# Mutating an antibody Fv against a CopG domain protein

The target is a ribbon-helix-helix CopG domain-containing protein from Cyanophyceae.

Target sequence (residues written without a prefix): MRHKQITVRLDAKLYGQLQRWQVQQGCSSLSEAIRRLLQQSLQPTEMTCPTVLQRLSTLEQQVAALERQLRPPQPTLETLTIPELERLNRPQLVALARDLGIYSYKLNNPALRQAIWAAKQAIYGQGQQ

Starting Fv (heavy chain H: and light chain L:, each numbered sequentially): VH: EVQLVQSGAEVKKPGASVKVSCKASGYTFTLGNIYWVRQAPGQGLEWIGEIILLYDERNFNEKFKSRATLTVDTSTSTAYLELSSLRSEDTAVYYCARTRLDVYWGQGTLVTVSS VL: DIQMTQSPSSLSASVGDRVTITCKASQNVYEFLAWFQQKPGKAPKGLIRSATILHSGVPSRFSGSGSGTDFTLTISSLQPEDFATYYCQQTYENPLTFGQGTKVEIK

Backbone model:
Amino acid sequence: MRHKQITVRLDAKLYGQLQRWQVQQGCSSLSEAIRRLLQQSLQPTEMTCPTVLQRLSTLEQQVAALERQLRPPQPTLETLTIPELERLNRPQLVALARDLGIYSYKLNNPALRQAIWAAKQAIYGQGQQ
Amino acid sequence: EVQLVQSGAEVKKPGASVKVSCKASGYTFTLGNIYWVRQAPGQGLEWIGEIILLYDERNFNEKFKSRATLTVDTSTSTAYLELSSLRSEDTAVYYCARTRLDVYWGQGTLVTVSS
Amino acid sequence: DIQMTQSPSSLSASVGDRVTITCKASQNVYEFLAWFQQKPGKAPKGLIRSATILHSGVPSRFSGSGSGTDFTLTISSLQPEDFATYYCQQTYENPLTFGQGTKVEIK
């Protein structure tokens, strides 16, 4: 015997979930979908094992490193010019605004640029910090 | 010179309120922030909340949000922290600070809560 | 809330030693990390903002590095005035949270 048959009853919610999964995976039948799900489930990774947690931690560190590499260098506030300020992206504007104590989630980029410029002039135009 | 000068030490009973002042000088008060941090004896630093003066925006640590009030008086360049319903675990040095590249700190205000 | 964990909790060192203090965030804070120095009975003093940028007047023997979740404060040649407690702080999301501190003592 190469195959065994079992019969199970599924409630309507679970049956609907299985049908949706079948369509998403391109399975030709519900039997194929069930076999795939069982194969995936019966070859478990240790879901709570140290290996899974280690891999998640590593991926988080890699994402953080990549995001840092994608950020342009932070300009020197003292020598910042209006053309430079106009070219800064939102992460750079947020970083400057936080350093100046003037960041708000509610501000768009033009408003952040205006506030950064005003605060820069108050610090370096008056010789005070 | 930039200075933040705080009000003097306070002794309070449990259930009372305290209001700590922080007078700023040497910069444009309305540009920037004032934030508050406390330090219990022998302990680390705990952020209470801030006011971002330019926008009149207040942000709180949820731990304090129901008991803390942050206000300012722009005519005197003074910020205030009021903490109500005091408990013995609120005994700490309370600091005001502002971020303007450098961070400038007040000298601290000891609040002692004892019965 | 983002948890900030410093290592070590304390250390003993001699004048001239290279000192390294680490700070780990429970989630990505990008470069939004500050370092503070506090001497007994005094208010904290800012050292570093945005993980790597020295505050004005801070000696060049202080440096910061790292991004994401792992950060380091380095003192290249410890001086007598550097014996203090050091705190990291994430400045990415409210509530702004501090590490528990690292006390640097004379050996």

All structures and binding effects here come from computation, not from experiment.

1. If H:D102F and L:Y92K are made together, the binder is predicted to bind the target worse. In the starting design, H:Asp102 in CDR-H3 only grazes Gln129, while L:Tyr92 in CDR-L3 hydrogen-bonds through its backbone to Arg98. The variant cannot be placed on the target with confidence, so there are no new contacts to read. A lysine near Arg98 could bring charge repulsion, but either mutation may be responsible. The starting design remains the parent, the best so far on which each trial builds.

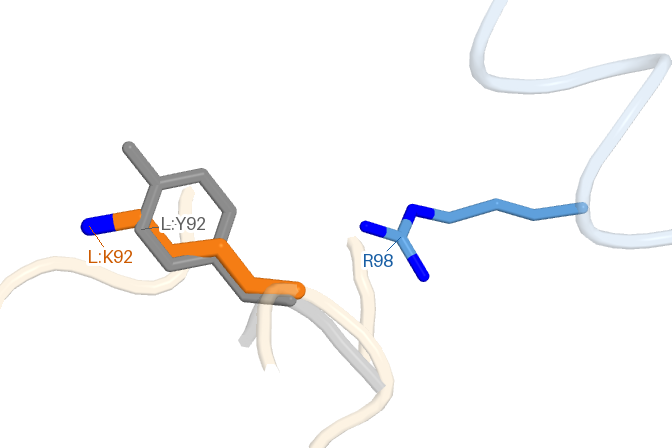
L:Y92K near Arg98, with the variant laid onto the parent's pose, the old side chain in gray, the new one in orange and target residues in blue. Dashes in these pictures mark polar contacts in a single prediction; the text follows the consensus of the predictions, so the two can differ.

2. The pair H:L54V and H:R100L makes the binder bind better in the prediction. In CDR-H2, H:Leu54 hardly reaches Ala115, whereas H:Val54 rests against Ile102. In CDR-H3, H:Arg100 lies against Ile123, and H:Leu100 keeps that contact while adding the target's Leu100. H:Leu31 also settles onto Ala122. Leucine plausibly suits this hydrophobic helical surface better than charged arginine, though the gain cannot be assigned to either mutation alone. Both are carried forward in the new parent.

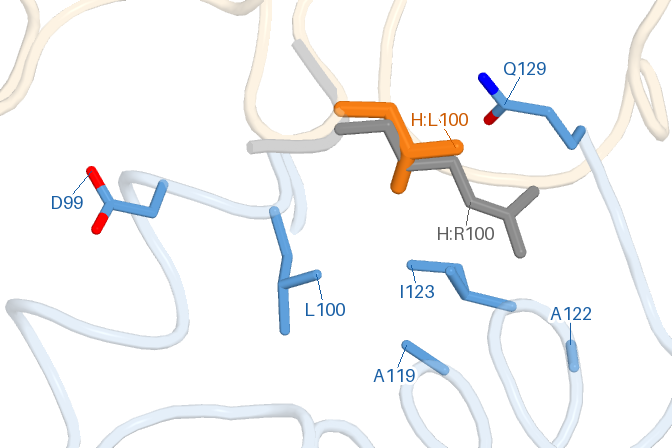
H:R100L among the target's Asp99, Leu100, Ala119, Ala122 and Ile123.

3. Applied to the parent, H:L31R with H:I52V is predicted to disfavor binding. H:Leu31 in CDR-H1 sits on Ala122 and H:Ile52 in CDR-H2 on Ile102. Their replacements make only glancing contact, the arginine with Ala122 and Gln129, the valine with Gly101 and Tyr103. The pose shifts, parting H:Thr99 from Gly101, H:Leu100 from Ile123 and L:Phe32 from Arg98. Loosening the hydrophobic contacts probably unseats the heavy chain, and neither mutation is kept.

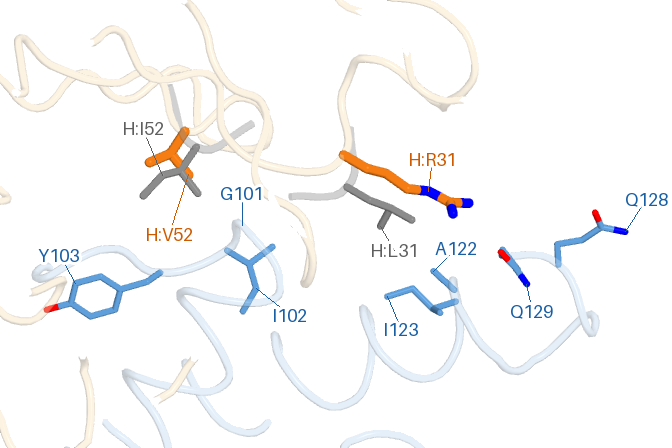
H:I52V and H:L31R with the target's Gly101, Ile102, Tyr103, Ala122 and Gln129.

4. H:N33T renders the binder less potent in the model. H:Asn33 in CDR-H1 lies against Gly101, at the start of a target loop. Threonine keeps this contact and hydrogen-bonds to the glycine's backbone, but H:Thr99 loses its own contact with Gly101. A side chain that branches so close to the backbone may disturb the fit around the glycine. Asparagine stays.

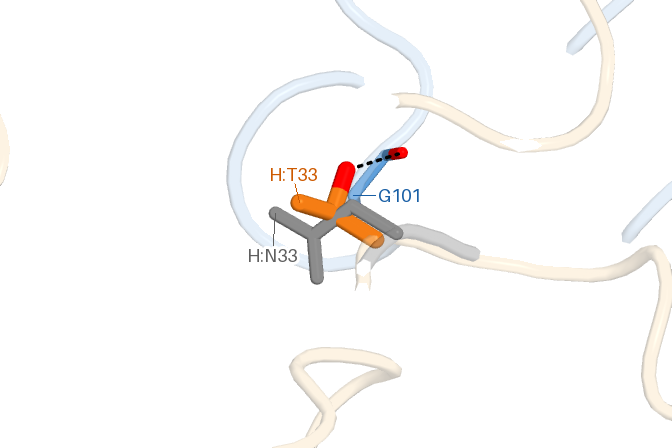
H:N33T beside the target's Gly101.

5. When H:E57D is introduced into the parent, predicted binding declines. H:Glu57 in CDR-H2 hydrogen-bonds to Ser104. Aspartate preserves the bond and adds a salt bridge to Lys106, but H:Leu101 in CDR-H3 comes away from Leu77. An exposed salt bridge often earns little because water competes for both charges, so it may not repay the lost hydrophobic contact. The parent keeps glutamate.

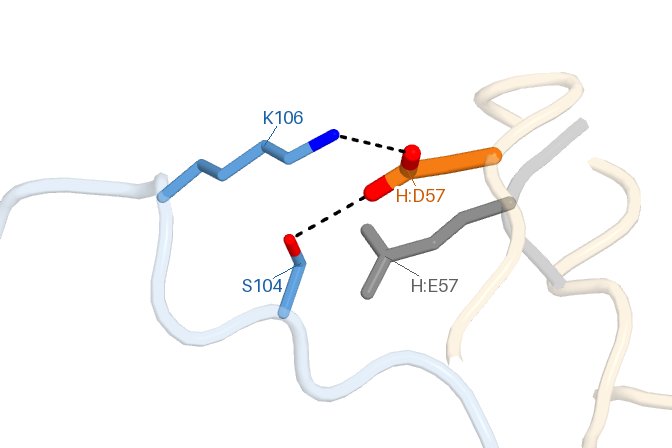
H:E57D with the target's Ser104 and Lys106.

6. With H:Y27W and L:E31L, predicted engagement of the target wanes. H:Tyr27 in CDR-H1 only brushes Gln128, while the larger tryptophan reaches Ile123. In CDR-L1, L:Glu31 forms a salt bridge with Arg71, and leucine finds no lasting partner. The pose moves, bringing L:Phe32 onto Val94 and taking H:Leu100 off the target's Leu100. The lost charge pair or the added bulk could explain the decline, and both mutations are dropped.

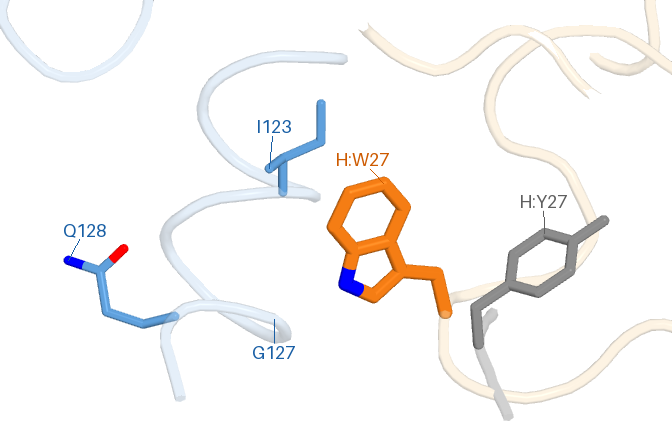
H:Y27W near the target's Ile123, Gly127 and Gln128.

7. If H:L100F is made, the binder is expected to bind worse. Phenylalanine touches the same target residues as leucine, Leu100 and Ile123. Elsewhere, H:Thr99 gains contact with Asp99 and L:Phe32 loses Arg98. Hydrophobicity alone is apparently not enough here, and the wider, rigid ring may fit between the helices less comfortably. Leucine is retained.

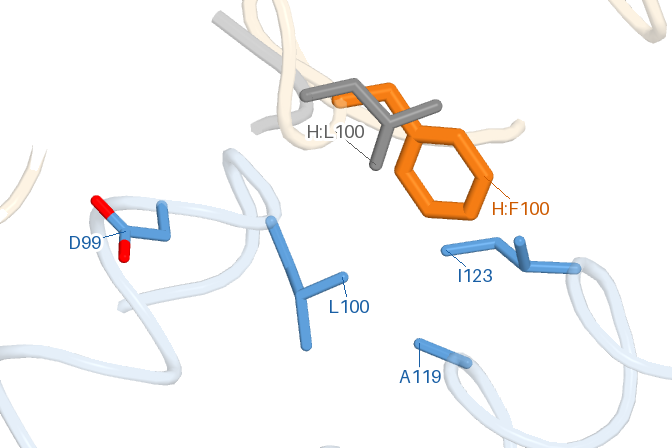
H:L100F among the target's Asp99, Leu100, Ala119 and Ile123.

8. L:N94H makes no appreciable difference to predicted binding. Neither asparagine nor histidine at this CDR-L3 position holds a consistent contact with the target, which probably explains why the swap is tolerated. The parent is unchanged.

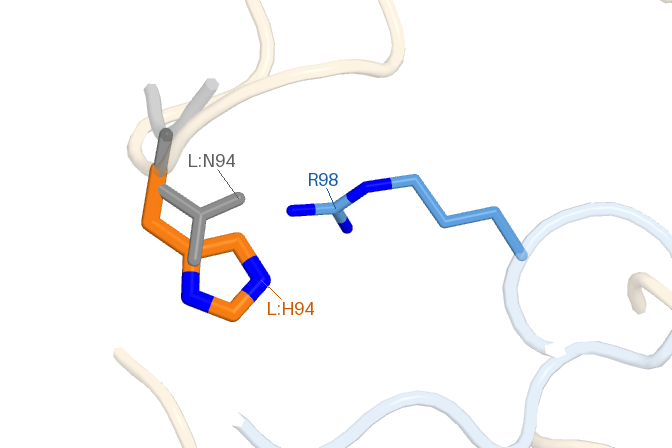
L:N94H and the target's Arg98.

9. Applied to the parent on its own, H:L31R disfavors binding in the prediction. Like leucine, the arginine lies against Ala122, and it adds hydrogen bonds to that residue's backbone and to Gln126. H:Thr99 gains Asp99, while L:Phe32 trades Arg98 for Pro91 and Val94. The contacts do not readily explain the decline, though stripping water from a charged group may cost more than the new bonds return. Arginine therefore fares worse with or without H:I52V, leaving that mutation's own effect in trial 3 unknown. Leucine stays.

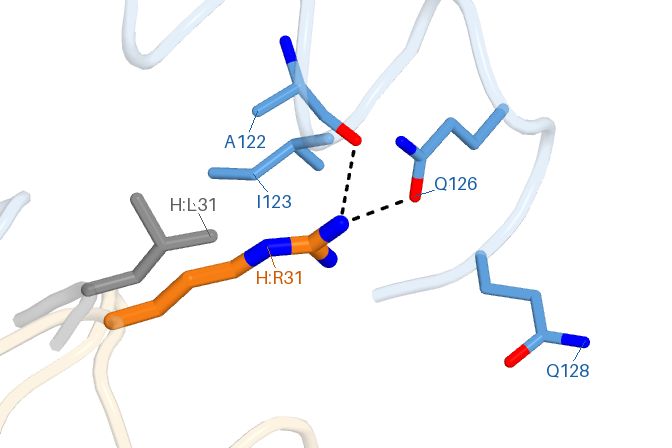
H:L31R with the target's Ala122, Ile123, Gln126 and Gln128.

10. H:T99S renders the binder a weaker predicted partner for the target. H:Thr99 in CDR-H3 rests on Gly101, whereas serine, a methyl group smaller, only skims Arg98, Leu100 and Gly101. The pose shifts and L:Phe32 gains Pro91, but H:Leu31 leaves Ala122, H:Leu101 leaves the target's Leu100 and L:Phe32 leaves Arg98. The methyl seems to help seat the center of the interface, so threonine remains.

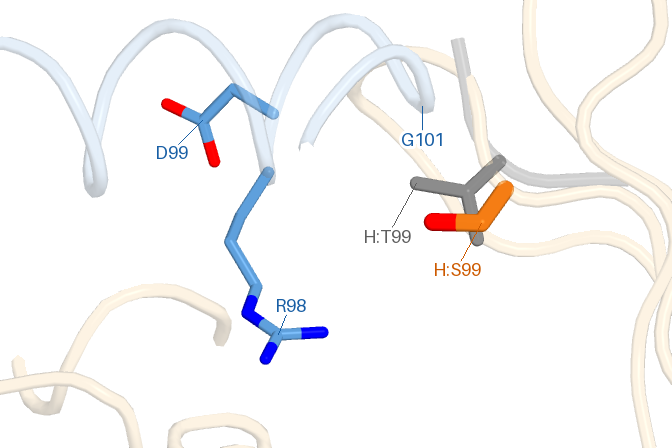
H:T99S beside the target's Arg98, Asp99 and Gly101.

11. When H:Y55F is introduced, modelled binding declines. H:Tyr55 in CDR-H2 lies across Ile102, Ser104 and Leu107 and hydrogen-bonds to the backbone of Ile102. Phenylalanine keeps the hydrophobic contacts with Ile102 and Leu107 but loses both the bond and Ser104. The two residues differ only by a hydroxyl, which likely fastens the ring to this loop. Tyrosine is kept.

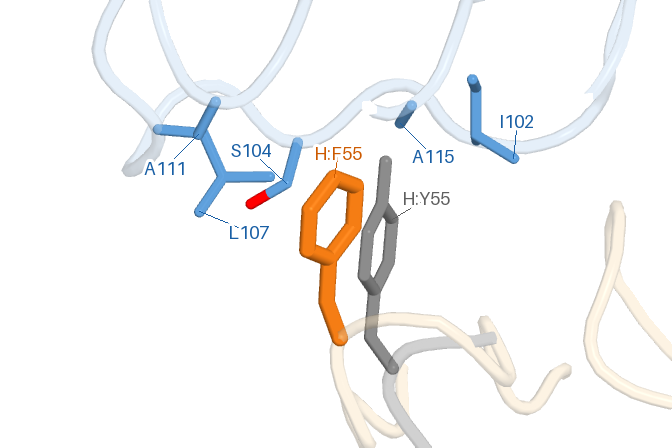
H:Y55F with the target's Ile102, Ser104 and Leu107.

12. Predicted engagement by the L:R49F variant falls sharply. L:Arg49 is a framework residue, yet it presses against Asp99 and forms a salt bridge with it. With phenylalanine, no reliable pose emerges. A nonpolar ring cannot balance the aspartate's charge, and the size of the loss suggests that this pairing anchors the complex. Arginine stays.

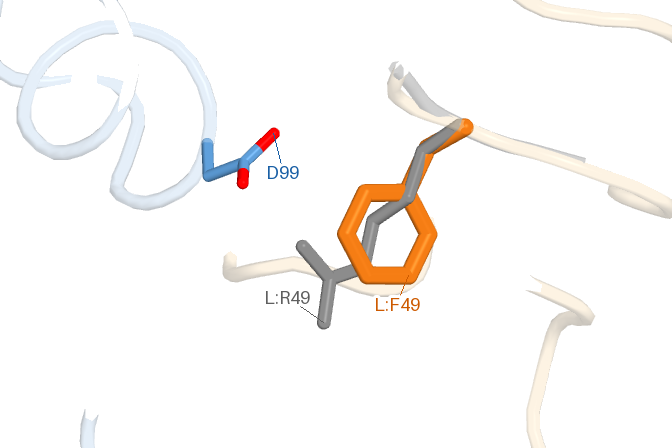
L:R49F near the target's Asp99, with the variant laid onto the parent's pose.

13. If L:E31R and L:T91S are made, the binder is predicted to bind worse. The salt bridge from L:Glu31 to Arg71 gives way to a faint contact between like charges, and the pose shifts. L:Ser91 in CDR-L3 keeps the backbone hydrogen bond that threonine makes to Arg98. The charge reversal is the likelier cause, echoing the lost salt bridge in trial 6, but neither trial changes L:Glu31 alone. Neither mutation is carried forward.

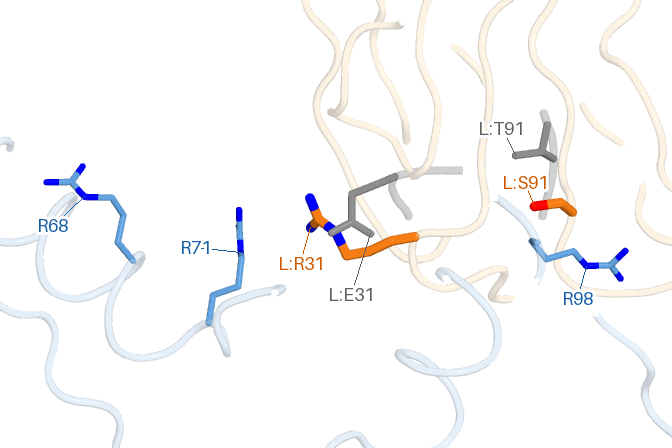
L:E31R and L:T91S with the target's Arg68, Arg71 and Arg98.

14. L:F32V makes the binder bind better, according to the prediction. L:Phe32 in CDR-L1 lies on Ala95 and Arg98, and the smaller valine touches both along with Val94. H:Glu50 gains a salt bridge with Arg98, H:Thr99 meets Asp99 and L:Tyr30 reaches Pro91, although L:Tyr92 gives up its backbone hydrogen bond to Arg98. Removing the ring may let the helix sit closer and free Arg98 to pair with the heavy chain. The mutation is kept.

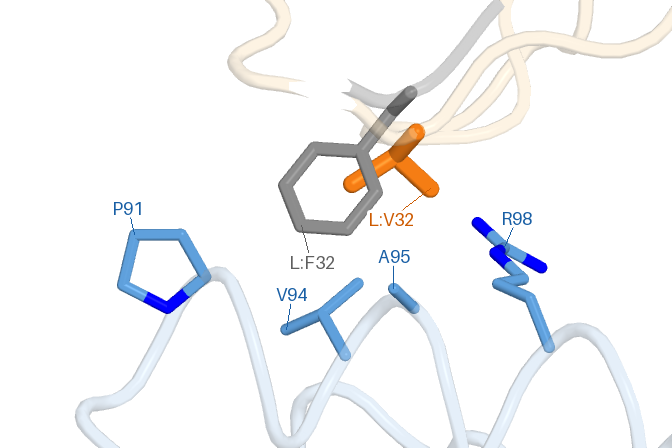
L:F32V against the target's Pro91, Val94, Ala95 and Arg98.

The best design overall carries H:L54V, H:R100L and L:F32V. It is predicted to bind far better than the starting design, with moderate confidence in the modelled interface.

Final sequence: VH: EVQLVQSGAEVKKPGASVKVSCKASGYTFTLGNIYWVRQAPGQGLEWIGEIILVYDERNFNEKFKSRATLTVDTSTSTAYLELSSLRSEDTAVYYCARTLLDVYWGQGTLVTVSS VL: DIQMTQSPSSLSASVGDRVTITCKASQNVYEVLAWFQQKPGKAPKGLIRSATILHSGVPSRFSGSGSGTDFTLTISSLQPEDFATYYCQQTYENPLTFGQGTKVEIK

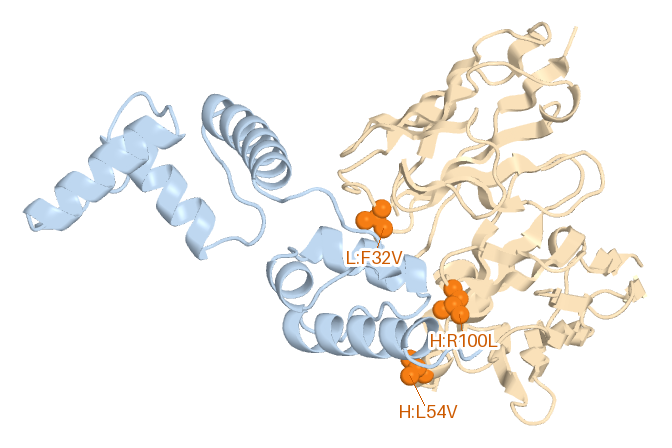
The whole final complex, with the target in pale blue, the binder in pale orange and side chains that differ from the start as orange spheres.

The predictions favor a binder that meets the target's Arg98 and Asp99 with opposite charges and hydrogen bonds. Asp99 takes an arginine at L:49, supported by L:Ser50 and the backbone of H:Leu101. Arg98 pairs with H:Glu50 and hydrogen-bonds to L:Asn94 and the backbone of L:Thr91. A glutamate at L:31 may also help, although its salt bridge to Arg71 is not among the final design's contacts.

On the surrounding helices, the predictions favor aliphatic side chains of modest size: valine at L:32 on Val94 and Ala95, leucine at H:100 on Leu100 and Ile123, leucine at H:31 on Ala122, and leucine at H:101 on Leu77. Along the loop from Gly101 to Leu107, they favor keeping H:Asn33 and H:Thr99 at the glycine, H:Ile52 on Ile102, the hydroxyl of H:Tyr55 at the backbone, and H:Glu57 reaching Ser104.

The predictions argue most strongly against leaving Asp99 without its arginine. They also disfavor phenylalanine at L:32 or H:100, arginine at H:31, trimming H:Thr99 or H:Tyr55, and adding polar contacts at the expense of existing packing.